The target was an ester cyclase from Actinomycetes.

Target sequence: MARLVRAGELEVSGEDQAEAATYFDTEKFRFHGADGFESDFAGLTAYFASVREAFDDRAIRRGIVVAEDDHLACQTWIEGTFAREFTQSPVGPLPPNGKRVVFDLINIFRFDDRGRLVEEWVRNDSRSLLRQLGAEGS

Starting minibinder: SEARRIRQALLMPAAIRAFRILRPPGDGIRGRLRIAEPVRDGDLVSAPVTLTYTDPRTGEERTETFTVSTRVSDLRRQ

The two are predicted to dock like this:
Amino acid sequence: MARLVRAGELEVSGEDQAEAATYFDTEKFRFHGADGFESDFAGLTAYFASVREAFDDRAIRRGIVVAEDDHLACQTWIEGTFAREFTQSPVGPLPPNGKRVVFDLINIFRFDDRGRLVEEWVRNDSRSLLRQLGAEGS
Amino acid sequence: SEARRIRQALLMPAAIRAFRILRPPGDGIRGRLRIAEPVRDGDLVSAPVTLTYTDPRTGEERTETFTVSTRVSDLRRQ
């Protein structure tokens, strides 16, 4: 759990990316995002880079955690101020709106027998996220 | 294998239900899920799930049981 928390903090902050990579099996890692987004470790890294480019004052926190065998499921919130173009938004590039945005997520992580991250699934409320980003006009 | 993919697909709905059960006051509650043997009926796959956690108010271990399901057709689109 501590390694998972640290890995998320580094990906959101952009600090110590060499350390962040050590928590993954970077060759085998697979990411299954919301709305059919799929990537490997390089793709996940690029996605977080686009988040850092678009959002200021970023933070990540976890809530309830449940374990099932070699999986962990947890509640996650990633927050930031939407200050620059978000090129990898769910609908492609979006202009900023200056608002505080909260990615309200459920993550499931799978670990190998050495405790490295090898697979991740994410779900969100896409309608809520798009509304916060100004993409639905609600 | 298909059996493994089915169990993984049931974990997200199981986690969602567990988070609703565990939403009493206080973050940081940890639980364990056990997904029992899934049963398939056509396109529907269902499994009993046991959630075990420590009640933060009393310190007692509690167990909740519920059923989750998914569609086999949804697995093939992944």
């Amino acid at each position: 759990m501590a390694r998972l928390v640290r890995a998320g903090e580094l990906e959101v902050s952009g600090e110590d990316q060499a350390e962040a990579a050590t928590y993954f099996d970077t060759e085998k890692f697979r990411f299954h995002g919301a709305d059919g987004f799929e990537s490997d470790f390089a793709g996940l890294t690029a996605y977080f880079a686009s988040v850092r480019e678009a959002f200021d004052d970023r933070a990540i926190r976890r809530g309830i955690v449940v374990a099932e065998d070699d999986h962990l499921a947890c509640q996650t919130w990633i927050e930031g101020t939407f200050a620059r173009e978000f090129t990898q938004s769910p609908v492609g590039p979006l202009p900023p709106n200056g608002k505080r945005v909260v990615f309200d997520l459920i993550n499931i992580f799978r670990f190998d027998d050495r405790g490295r991250l090898v697979e991740e699934w994410v779900r969100n409320d896409s309608r809520s996220l798009l509304r916060q980003l100004g993409a639905e006009g609600s | 294998s298909e059996a493994r993919r089915i169990r993984q697909a049931l974990l997200m709905p199981a986690a969602i239900r567990a988070f609703r059960i565990l939403r009493p006051p206080g973050d940081g509650i940890r639980g364990r899920l056990r997904i029992a043997e899934p049963v398939r009926d056509g396109d529907l796959v269902s499994a009993p799930v046991t959630l075990t956690y420590t009640d933060p108010r009393t310190g007692e271990e509690r167990t909740e049981t519920f059923t989750v399901s998914t569609r086999v057709s949804d697995l093939r689109r992944q």

All structures and binding effects described here were computed, not measured.

## Round 1: positions 13 and 29

Mutating P to D at position 13 and I to A at position 29 was predicted to strengthen binding, and this design became the parent. On the binder's helix, D13 grazed target R123 where proline had made no steady contact, and Q8 gained a hydrogen bond to target H71. On its first strand, position 29 kept its backbone hydrogen bond to target V65. Neither mutation could be credited alone.

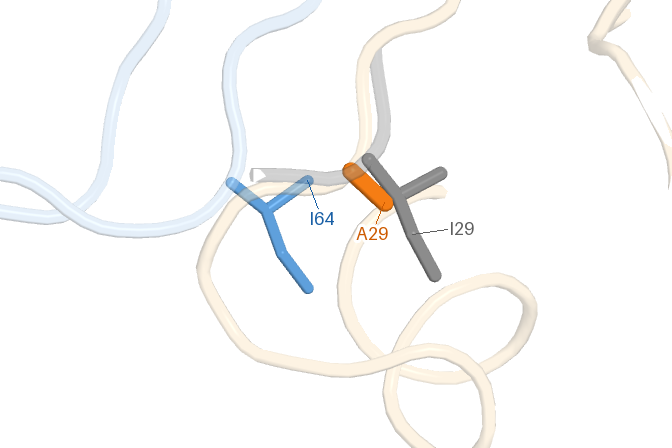
I to A at position 29 beside target I64, with the old side chain gray, the new one orange and the target blue. Throughout, dashed lines are the polar contacts of just the one model drawn; the text counts only contacts that most of the models share.

## Round 2: positions 23 and 31

R to K at position 23 with G to A at position 31 was predicted to weaken binding. Helix position 23 still only brushed target I64. A31 packed against target V66, but both it and binder A29 lost their backbone hydrogen bonds to target V65, suggesting that even a methyl group disturbed the strand pairing.

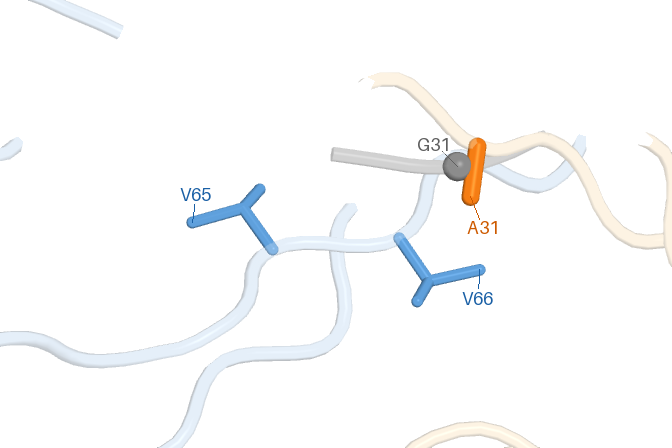
G to A at position 31, with target V65 and V66.

## Round 3: positions 30, 31 and 51

Predicted binding fell sharply with R to V at position 30, G to L at position 31 and L to I at position 51. The complex could not be modelled reliably. Leucine may have crowded the spot where binder G31 had paired with target V65 and A67, though the neighboring and third-strand mutations could have contributed.

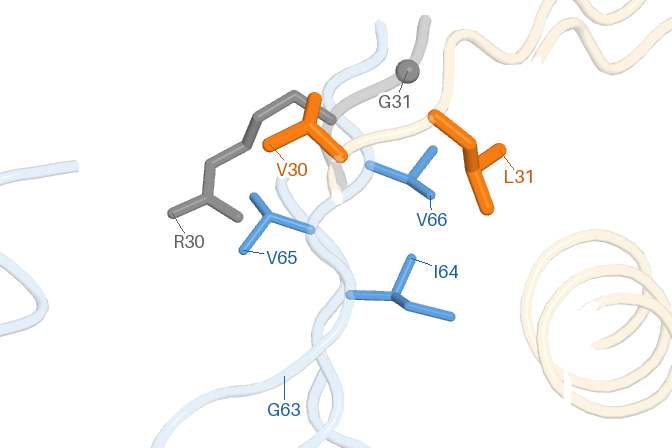
G to L at position 31 and R to V at position 30, along target G63 to V66.

## Round 4: positions 8 and 33

Q to M at position 8 and L to V at position 33 left predicted binding essentially unchanged, so the parent stayed. M8 traded a hydrogen bond to target H71 for packing against H71 and I108, while V33 retained leucine's contacts. A new salt bridge from binder D13 to target R123 brought no evident net gain.

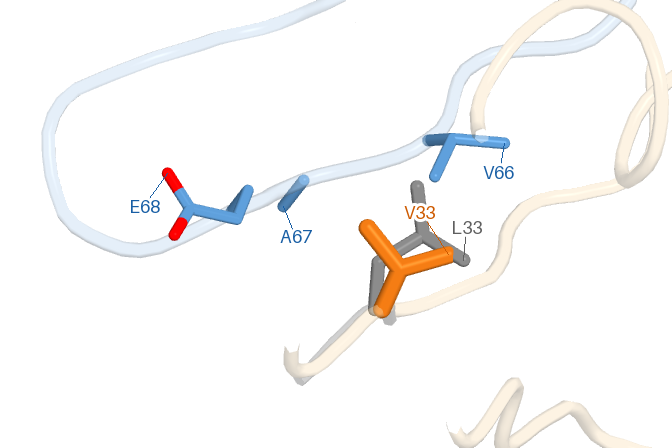
L to V at position 33, with target V66, A67 and E68.

## Round 5: positions 19 and 78

Together, F to Q at position 19 and Q to E at position 78 were predicted to weaken binding greatly. No dependable binding arrangement emerged. The terminal Q78 had lacked steady contacts, whereas helical F19 had rested on target I64, V66, A73, C74, Q75 and I106. Taking its ring off that largely hydrophobic patch was the likelier cause.

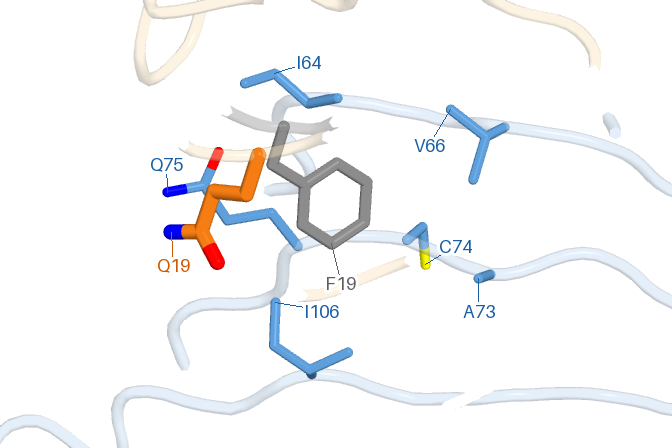
F to Q at position 19, among target I64, V66, Q75 and I106.

## Round 6: positions 15, 22 and 30

A to G at position 15, L to F at position 22 and R to W at position 30 made predicted binding much weaker. The binder's placement was too uncertain to assign a cause. Glycine may have destabilized the helix, or the bulky rings may have fitted poorly against target I64 and V65.

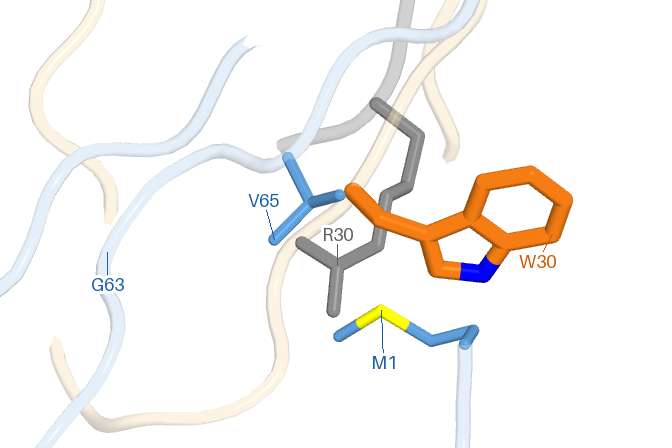
R to W at position 30, with target M1, G63 and V65.

## Round 7: positions 7, 8 and 19

A large predicted loss of binding followed R to N at position 7, Q to R at position 8 and F to A at position 19. Binder positions 7 and 4 lost salt bridges to target E68 and E119, respectively, and position 8 lost its hydrogen bond to target H71. A19 scarcely reached the patch phenylalanine had covered, so polar and hydrophobic losses probably combined.

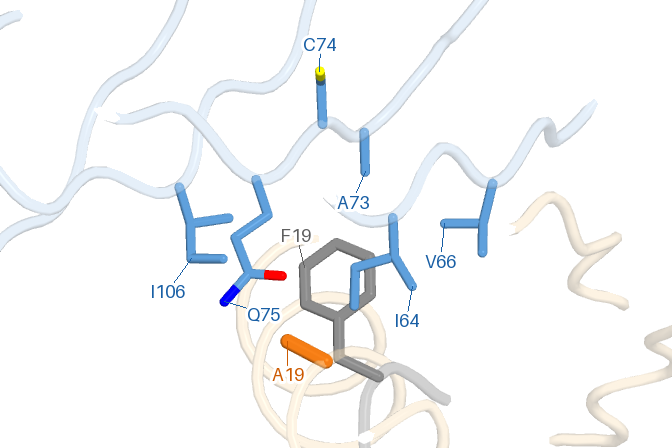
F to A at position 19, among target I64, V66, Q75 and I106.

## Round 8: positions 8 and 30

Q to I at position 8 and R to F at position 30 were predicted to strengthen binding, and both were carried forward. I8 gave up the hydrogen bond to target H71 but packed against I108 as well as W121. F30 extended the strand's packing from target V65 to A67. Both placed hydrophobic side chains on nonpolar surface, a plausible source of the gain.

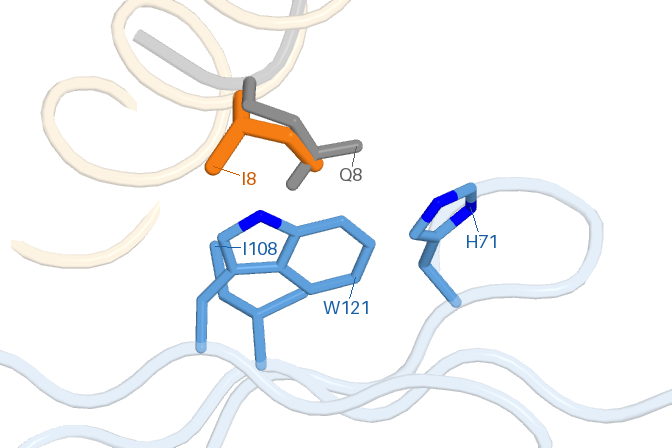
Q to I at position 8, with target H71, I108 and W121.

## Round 9: positions 12, 27 and 57

Predicted binding improved with M to F at position 12, D to K at position 27 and R to A at position 57, giving a new parent. Helical F12 kept methionine's contacts with target I106, I108 and R123 and added W121 and V122. Neither loop position, 27 or 57, touched the target steadily, so the broader ring was the likeliest contributor, although it was not tested alone.

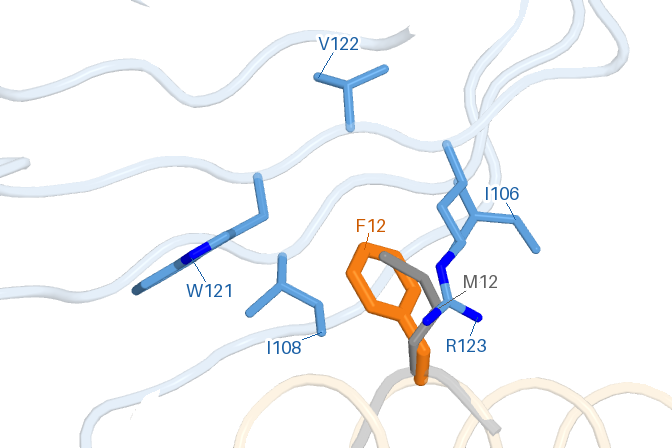
M to F at position 12, with target I106, I108 and W121 to R123.

## Round 10: positions 16, 19 and 28

Combining I to Y at position 16, F to N at position 19 and G to L at position 28 weakened predicted binding. Y16 still lay against target I106, and loop residue L28 reached target R62. N19 hydrogen-bonded to target Q75 but lost V66, C74 and I106, apparently a poor exchange. Binder D13 also lost the parent's salt bridge to target R123.

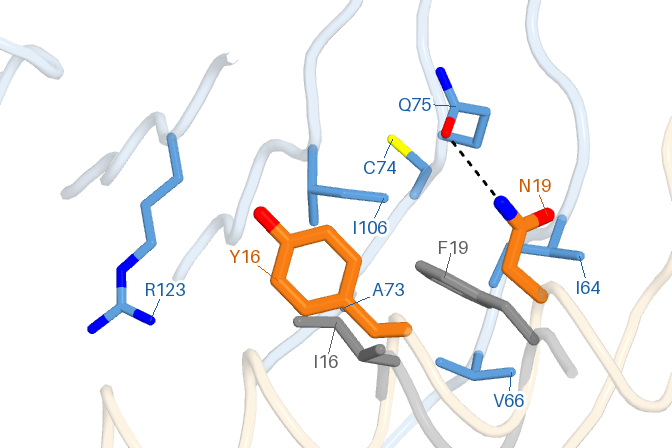
F to N at position 19 and I to Y at position 16, near target I64, Q75 and I106.

## Round 11: positions 9, 11 and 19

A to F at position 9, L to E at position 11 and F to W at position 19 were predicted to weaken binding severely. These helix mutations left no trustworthy complex to inspect. Binder L11 had packed against target E68, H71 and I108, so glutamate may have been repelled by E68, while tryptophan may have been too large for its site.

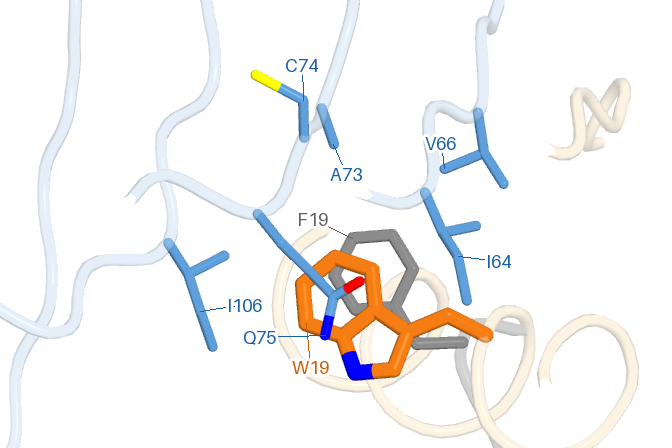
F to W at position 19, among target I64, V66, Q75 and I106.

## Round 12: positions 11, 18 and 19

With L to F at position 11, A to V at position 18 and F to L at position 19, predicted binding dropped steeply. F11 and V18 both gained packing against target V66, but L19 held only target I64 and Q75, and the binder's D13 salt bridge disappeared. Extra hydrophobic contact elsewhere apparently could not replace the parent's fit.

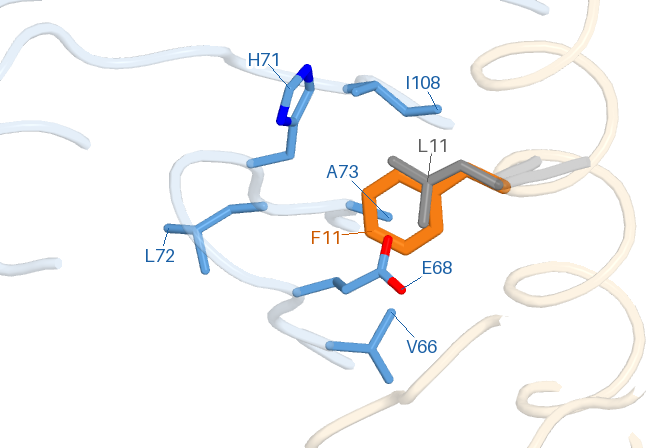
L to F at position 11, near target V66, E68, H71 and I108.

## Round 13: positions 12 and 30

F to K at position 12 and F to M at position 30 lowered predicted affinity. K12 packed only against target I108, M30 merely skimmed target V65, and binder D13 lost its salt bridge. New bridges from binder R7 to target D69 and D70 seemingly did not offset the missing aromatic packing.

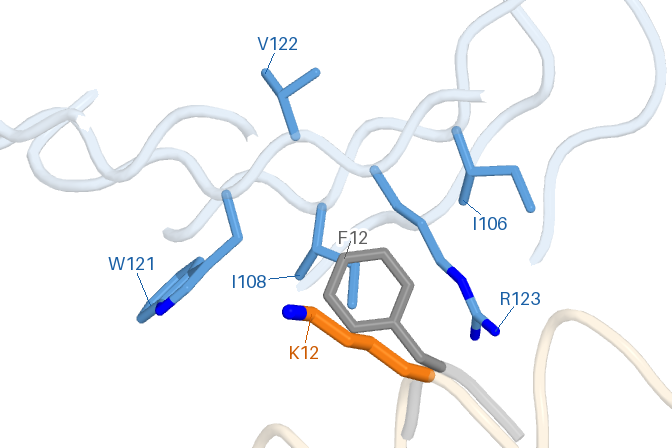
F to K at position 12, with target I106, I108 and W121 to R123.

## Round 14: positions 12 and 13

Binding was predicted to weaken with F to D at position 12 and D to H at position 13. D12 took over the salt bridge to target R123, while H13 made no lasting contact. With that charge pair simply relocated, the lost ring packing was the probable cost.

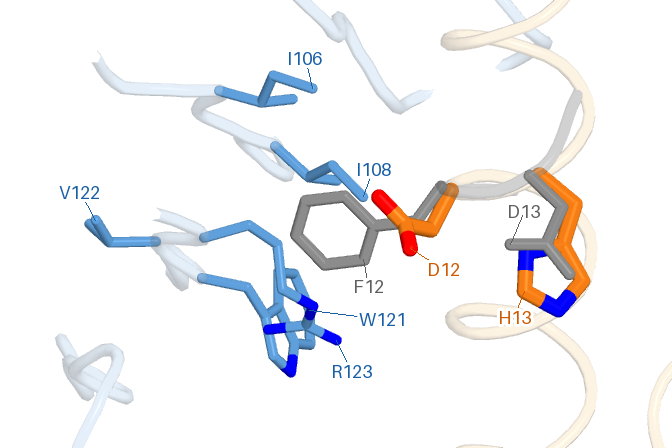
F to D at position 12 and D to H at position 13, near target I108, W121 and R123.

## Round 15: positions 19 and 33

F to Y at position 19 plus L to H at position 33 gave far weaker predicted binding. H33 kept its strand contacts and added a hydrogen bond to target E68, but Y19 lost target V66, C74 and I106, perhaps because its hydroxyl was hard to bury. Binder L11 also parted from target E68, and D13 lost its salt bridge.

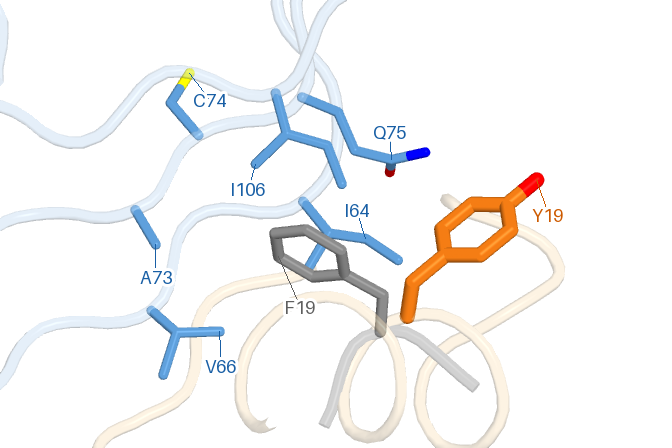
F to Y at position 19, among target I64, V66, Q75 and I106.

## Round 16: positions 7 and 11

R to E at position 7 and L to Y at position 11 were predicted to weaken binding. The contacts explained little: position 7 had no steady partner before or after, and Y11 kept leucine's neighbors. Target E68 lost packing with binder L33 but gained a hydrogen bond to the backbone of binder I35.

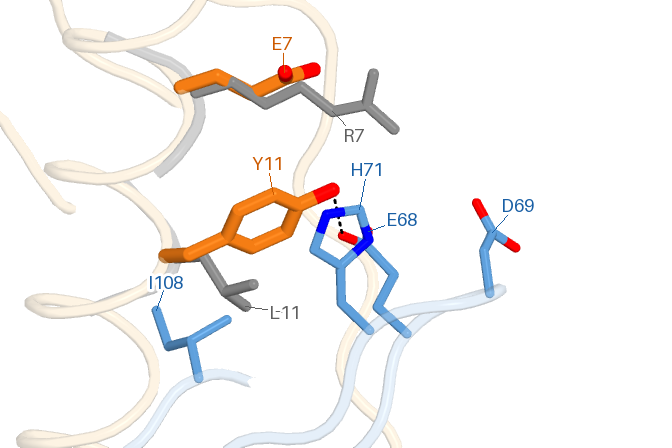
L to Y at position 11 and R to E at position 7, with target E68, D69, H71 and I108.

## The final design

The best design came from round 9, carried the mutations of rounds 1, 8 and 9, and was predicted to bind far more strongly than the starting minibinder.

Final sequence: SEARRIRIALLFDAAIRAFRILRPPGKGAFGRLRIAEPVRDGDLVSAPVTLTYTDPATGEERTETFTVSTRVSDLRRQ

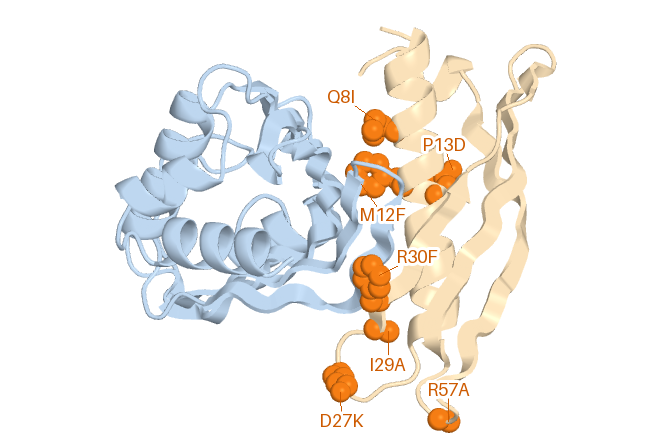
The final complex, with the target pale blue, the binder pale orange and side chains that differ from the start as orange spheres.

## What this target wants

The predictions favored a helix laying hydrophobic side chains across the target's strands: I8 against target W121, L11 against H71 and I108, F12 across I106, I108 and W121 to R123, and F19 on the patch around I64, V66 and I106. Binder I16 and L22 extended this face, while R4 and D13 formed salt bridges to target E119 and R123, respectively.

They also favored a binder strand paired with the backbone of target V65 and A67 through positions 29, 31 and 33, with glycine at 31, phenylalanine at 30 and an aliphatic side chain at 33.

The predictions argued against adding a side chain at binder position 31, putting charge at 12, putting charge or a ring at 11, and replacing F19, even with another aromatic. Because mutations always came in groups, each of these preferences remains an inference.